Engineer: The target is TrmB, a sugar-specific transcriptional regulator from Halolamina, or possibly one domain of it: MSMAHDPRGPSNIEPEVFEALWRLYRSGETDLLDGGVPTPRLARELGRTRKTVYGVLQRLEAQGVVTQVHGAAPENYRARLSWAPVALLNGGEER

The starting nanobody, numbered sequentially rather than by an antibody scheme, is: EVQLVESGGGVVQPGGSLRLSCVASRITVSRSAMAWYRQTPGNQRDWLATIFPSGSTFYADSVKGRFTVSRDNAKNTVYLQMNSLRPEDTALYYCRDFYNNYWGQGTLVTVSS

This is the structural model for those sequences.
Amino acid sequence: MSMAHDPRGPSNIEPEVFEALWRLYRSGETDLLDGGVPTPRLARELGRTRKTVYGVLQRLEAQGVVTQVHGAAPENYRARLSWAPVALLNGGEER
Amino acid sequence: EVQLVESGGGVVQPGGSLRLSCVASRITVSRSAMAWYRQTPGNQRDWLATIFPSGSTFYADSVKGRFTVSRDNAKNTVYLQMNSLRPEDTALYYCRDFYNNYWGQGTLVTVSS
């Protein structure tokens, strides 16, 4: 039995993931080229597995409050998708 | 199912203040990410402020330093304190619950001399 990881975690993990995404995105801890916050960074912030955090992000995405955006990883400049809160993509300002 | 009822809007002169209230039912505001938005005719709704269960708050640059989001958990109510109001703050103001993706019906704020 390999039960060291419970991908669902405690029942209130969704607010923690969403707040961490919001905090990290707003502070600029994002991928290059207008990217978002990658799942591994959120997992480190929360002390949770990447699988658990990704599952929560997918549920939040299904609710329309987060989305994946294109960017480039700062460590190797490779293209990847990362996460952003939908509310912050236009900054609340008209362009 | 979830209901969010905004109130406190009205007519105020430039430089004035208003406090908006958002009373929630069937959710606990202290366990949800709650936000304020506003909308002018012909435009999309603009995000203004968010309060998280932790008590952390975030603001759009356009209102930072003038608006404050807070909550009273005993009353299950979220507030938006608006100071130094300007004519461009005239809008319909909405409360939003991110986790259930619910919106209130809005409360109108008119800032005019």

Where does it sit?

Analyst: Mainly on a target helix presenting Pro15, Phe18, Glu19, Trp22 and Arg26, with Val65, Ala87 and Leu88 nearby. All structures and binding effects here are computed, not measured.

Engineer: In CDR3, Phe98 packs against target Phe18, Trp22, Val65 and Ala87, and Tyr99 against Pro15. Would you expect F98D/Y99F to help engagement?

Analyst: No, it should hinder it greatly. Phe99 gains contacts, but Asp98 keeps only target Phe18. A charge probably suits this hydrophobic patch poorly.

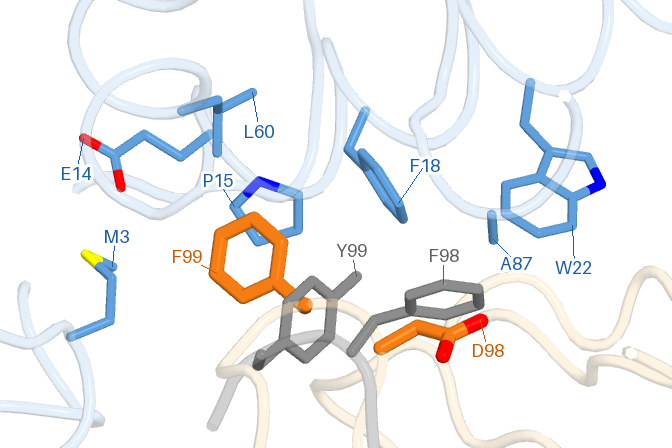
F98D/Y99F near target Pro15, Phe18 and Trp22, with old side chains gray, new ones orange and target residues blue. In every panel, a dashed line is a polar contact in that particular model; a bond that most other predictions lack is treated as absent in the text.

Engineer: Phe58 in CDR2 lies against target Trp22, Arg23 and Arg26. Is F58Y/F98Y, which also changes that CDR3 ring, worth pursuing?

Analyst: No, predicted binding is worse. Tyr58 loses target Arg26 and Tyr98 loses Ala87. Either added hydroxyl could be responsible.

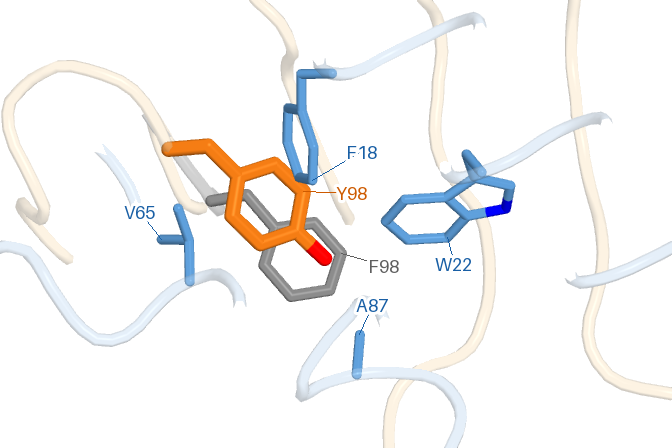
F98Y beside target Phe18, Trp22, Val65 and Ala87.

Engineer: Thr50 in CDR2 touches target Trp22, as Phe58 does. What is the consequence of T50S/F58D?

Analyst: Enhanced predicted binding, making this the working design. Ser50 keeps its contact, while Asp58 hydrogen-bonds to target Trp22 and forms a salt bridge with Arg26. That pairing is the likely gain, though the mutations come together.

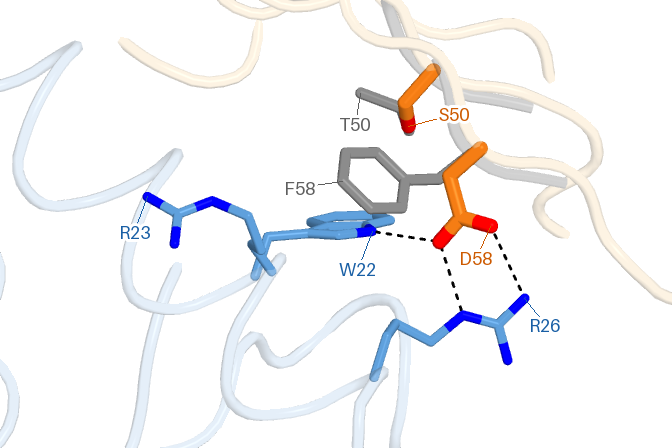
T50S/F58D beside target Trp22, Arg23 and Arg26.

Engineer: Arg31 in CDR1 grazes target Pro15, and Phe52 in CDR2 rests on Phe18, Glu19 and Trp22. Does R31Y/F52I reduce the hold?

Analyst: Yes, the predicted hold falls sharply, and no reliable pose emerges. I suspect the loss of the central Phe52 ring, but cannot exclude Tyr31.

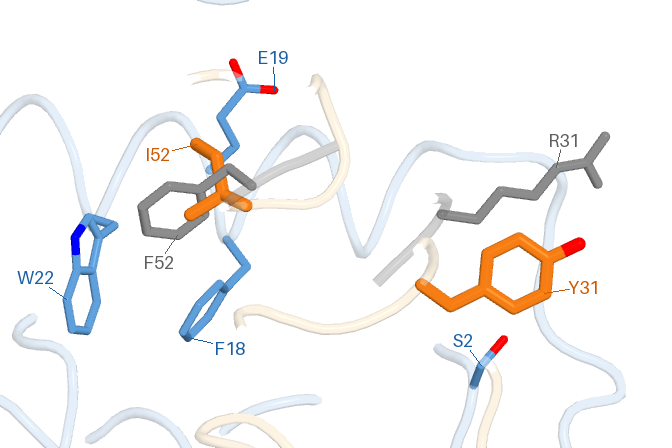
R31Y/F52I with target Phe18, Glu19 and Trp22.

Engineer: Near that ring, Ser54 hydrogen-bonds to target Glu19. Should F52M/S54R help?

Analyst: No, it should hinder engagement badly, again leaving the placement uncertain. Methionine lacks the flat ring and arginine may be too long for serine's spot, so either could contribute.

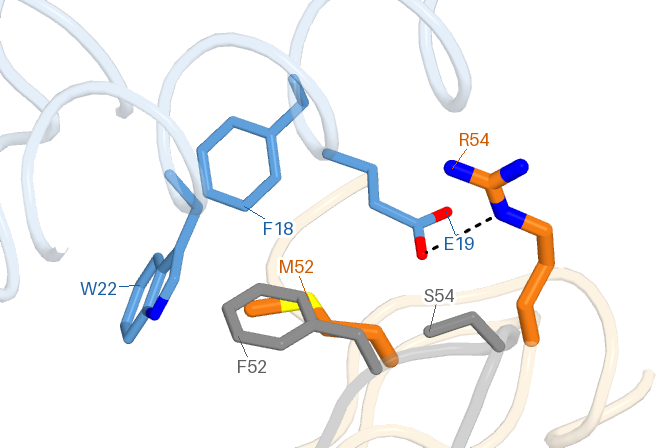
F52M/S54R with target Phe18, Glu19 and Trp22.

Engineer: Phe98 still touches target Phe18, Trp22, Val65 and Ala87. Is F98L worth pursuing?

Analyst: Yes, it is predicted to bind better and becomes the working design. Leu98 keeps all but Val65, and the pose shifts. Framework Tyr37 now hydrogen-bonds to the target's Ala87 backbone and framework Gln44 meets Asn90, though binder Asn101 loses a bond to Gln63. A smaller hydrophobic side chain may let the framework settle closer.

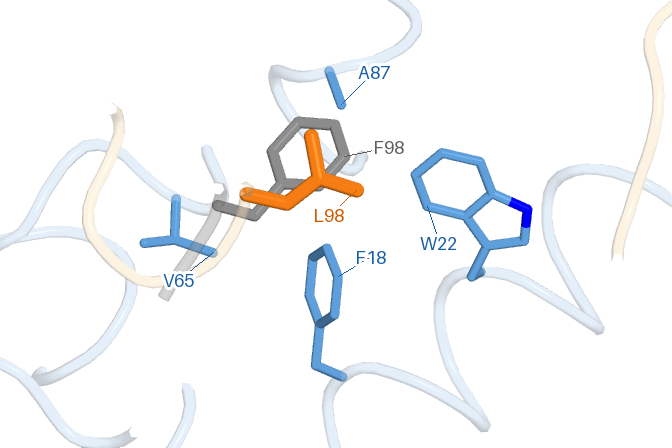
F98L beside target Phe18, Trp22, Val65 and Ala87.

Engineer: Ser54 bonds to target Glu19, while Tyr99 now bonds to the Pro15 backbone and packs against Pro15 and Phe18. What does S54V/Y99N do?

Analyst: It reduces predicted binding. Val54 makes no lasting contact and Asn99 only brushes the target. Both the lost bonds and the lost ring packing may matter.

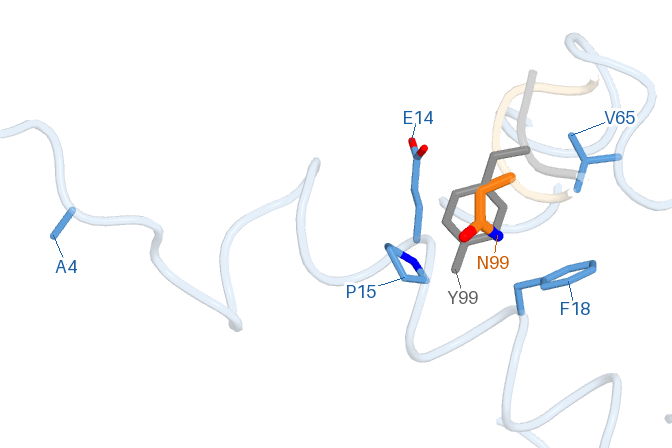
Y99N near target Pro15, Phe18 and Val65.

Engineer: Does Y99F alone, removing just that tyrosine's hydroxyl, loosen the hold?

Analyst: No, the predicted hold is about the same, so Tyr99 stays. Phe99 loses the hydrogen bond but still covers target Pro15 and Phe18, suggesting the ring matters more. This also points to Asp98 as the problem in F98D/Y99F.

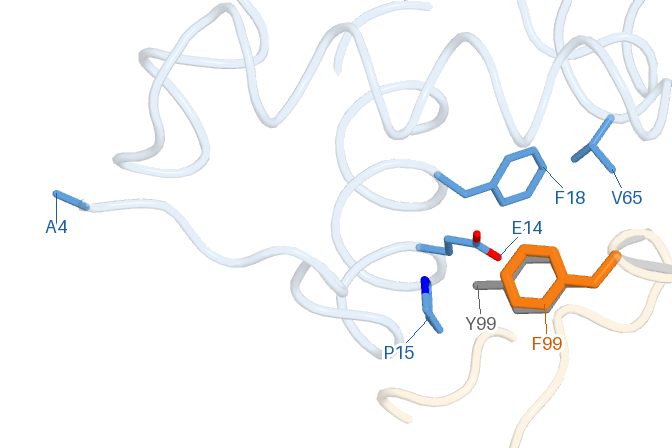
Y99F near target Pro15, Phe18 and Val65.

Engineer: Ser50 touches target Trp22, and the backbone of Tyr59 in CDR2 bonds to Arg26. Would you expect S50T/Y59H to help?

Analyst: Yes, it should, and it becomes the working design. The restored Thr50 and new His59 make the same contacts, while Tyr99 loses its bond to target Pro15. The contacts do not explain the gain.

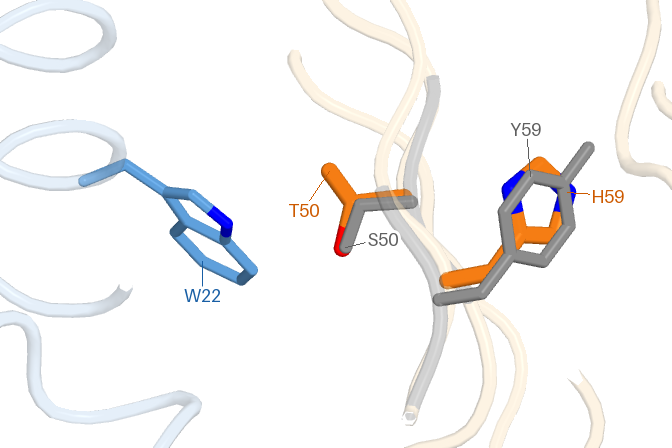
S50T/Y59H with target Trp22.

Engineer: Asp58 bonds to target Trp22 and pairs with Arg26. Is D58Y worth pursuing?

Analyst: No, it is predicted to bind worse. Tyr58 bonds to target Glu19 and packs against Trp22 and Arg23, but apparently that cannot replace the salt bridge.

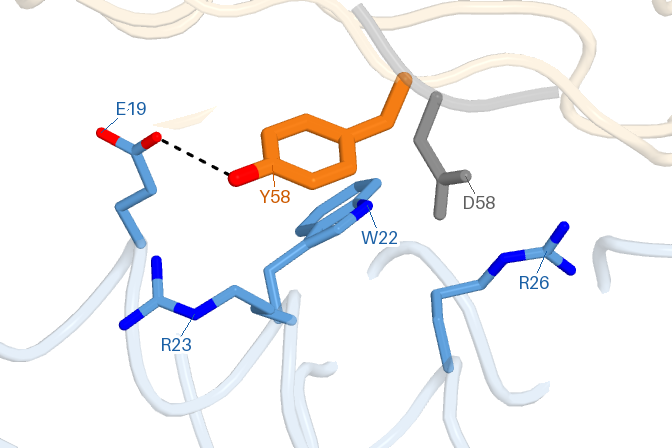
D58Y beside target Glu19, Trp22, Arg23 and Arg26.

Engineer: Leu98 sits against target Phe18, Trp22 and Ala87. What follows from changing it and that aspartate with D58V/L98Y?

Analyst: Greatly reduced predicted binding, with no dependable pose. Valine cannot pair with target Arg26 and tyrosine may crowd the hydrophobic patch, but their shares are unclear.

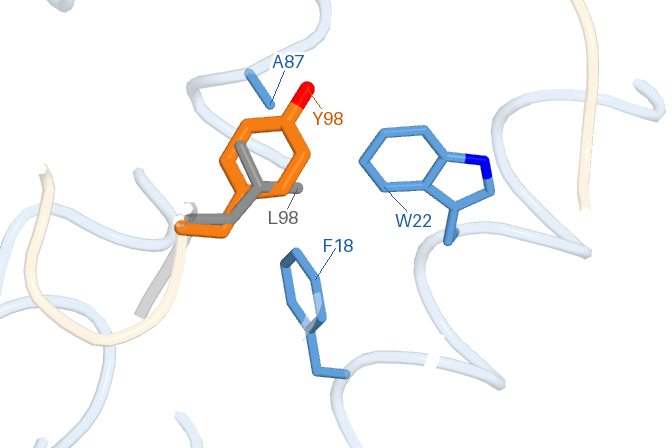
L98Y, laid onto the earlier design's pose, with target Phe18, Trp22 and Ala87.

Engineer: At those same two contact points, does D58N/L98F reduce the hold?

Analyst: Yes, the predicted hold is much weaker. Asn58 bonds to target Trp22 and Arg26 but carries no charge. Phe98 regains Val65, yet the pose shifts, and the framework loses its Ala87 bond and Asn90 contact. Both mutations plausibly cost something.

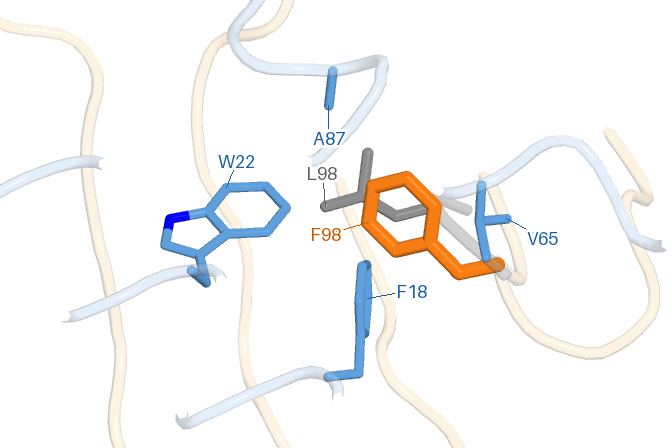
L98F beside target Phe18, Trp22, Val65 and Ala87.

Engineer: Thr28 in CDR1 has no persistent target contact, unlike the salt-bridging Asp58. Should T28A/D58Y help?

Analyst: No, it should hinder engagement. Ala28 makes no stable contact either, and Tyr58 again trades target Arg26 for Glu19 and Arg23. This resembles D58Y alone, so the lost salt bridge is the likely cause.

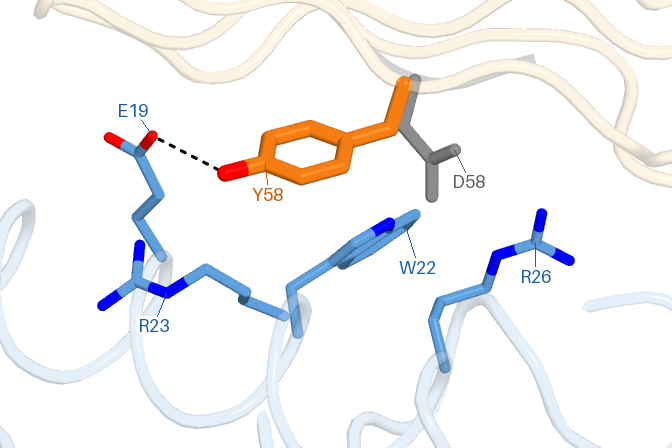
D58Y beside target Glu19, Trp22, Arg23 and Arg26.

Engineer: Arg96 in CDR3 touches target Gly92 and hydrogen-bonds to its backbone. Is R96I worth pursuing?

Analyst: No, predicted binding is far worse. Ile96 loses hold of the target, and binder Gln44 leaves Asn90. Isoleucine presumably lacks both the reach and the hydrogen-bond donor that this loop needs.

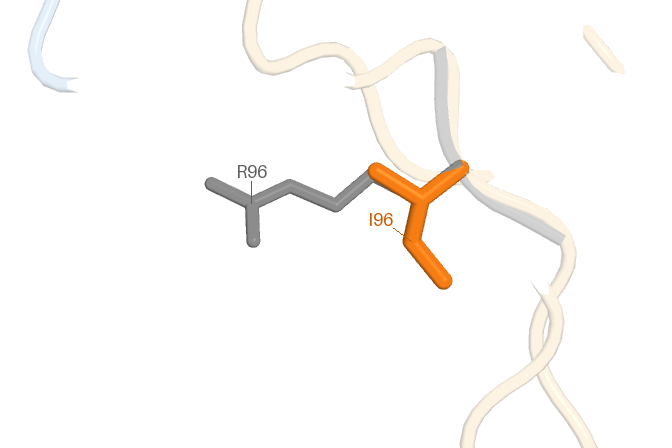
R96I, with the old binder laid onto the new pose and no target residue close enough to draw.

Engineer: And what is the consequence of R96K at that Gly92 contact?

Analyst: Essentially unaltered predicted binding, so Arg96 stays. Lys96 keeps the backbone bond, and framework Arg45 gains a salt bridge to target Glu93. A long, positively charged donor seems sufficient.

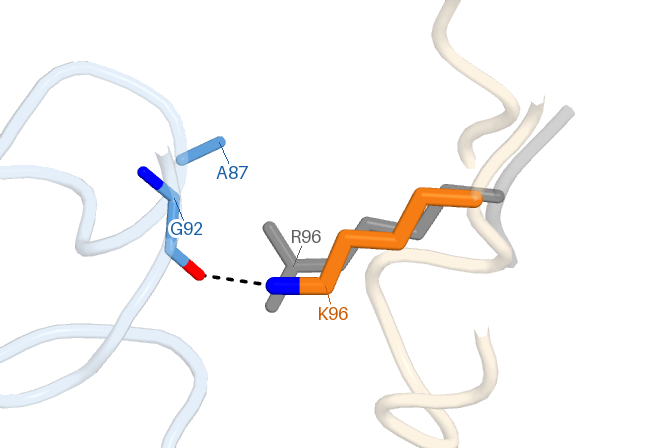
R96K near target Ala87 and Gly92.

Engineer: Phe52 still spans target Phe18, Glu19 and Trp22. Does F52P reduce the hold?

Analyst: Yes, the predicted hold drops steeply. Pro52 touches only target Glu19, and binder Ser56 loses its bond to that residue. The missing aromatic packing is the likely reason, though proline may also distort CDR2.

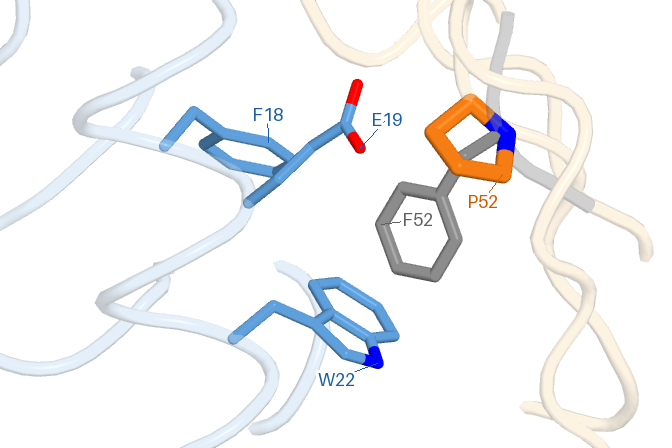
F52P beside target Phe18, Glu19 and Trp22.

Engineer: Which design is best overall?

Analyst: The working design from S50T/Y59H, which differs from the start by F58D/Y59H/F98L. It has a confidently modelled interface and far better predicted binding: EVQLVESGGGVVQPGGSLRLSCVASRITVSRSAMAWYRQTPGNQRDWLATIFPSGSTDHADSVKGRFTVSRDNAKNTVYLQMNSLRPEDTALYYCRDLYNNYWGQGTLVTVSS

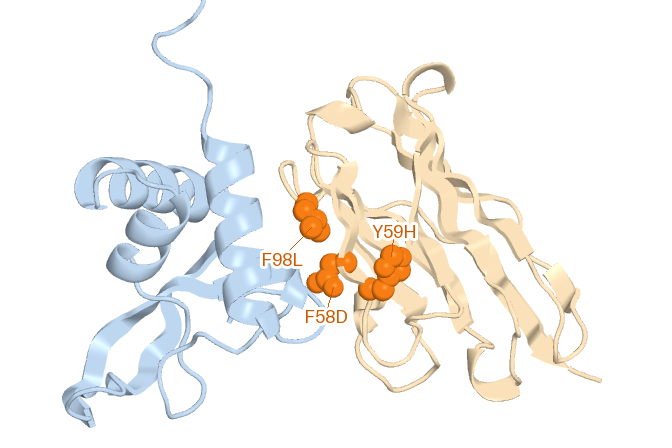
The final complex, with the target pale blue, the binder pale orange and side chains that differ from the start as orange spheres.

Engineer: So what does this target want from a binder?

Analyst: The predictions favor hydrophobic cover over target Pro15, Phe18 and Trp22: phenylalanine at binder position 52, a compact leucine at 98, and tyrosine or phenylalanine at 99. Framework Trp47 also packs against target Trp22, though no mutation tests it.

Around that core, they favor Asp58 opposite target Arg26, and arginine or lysine at 96 to reach the Gly92 backbone. Binder Ser54 and Ser56 bond to target Glu19, and Tyr37 to the Ala87 backbone, although their individual value is not isolated. Thr50 and His59 are favored as a pair.

They argue against losing the ring at 52, the negative charge at 58 or the long donor at 96, and against charge or aromatic bulk at 98.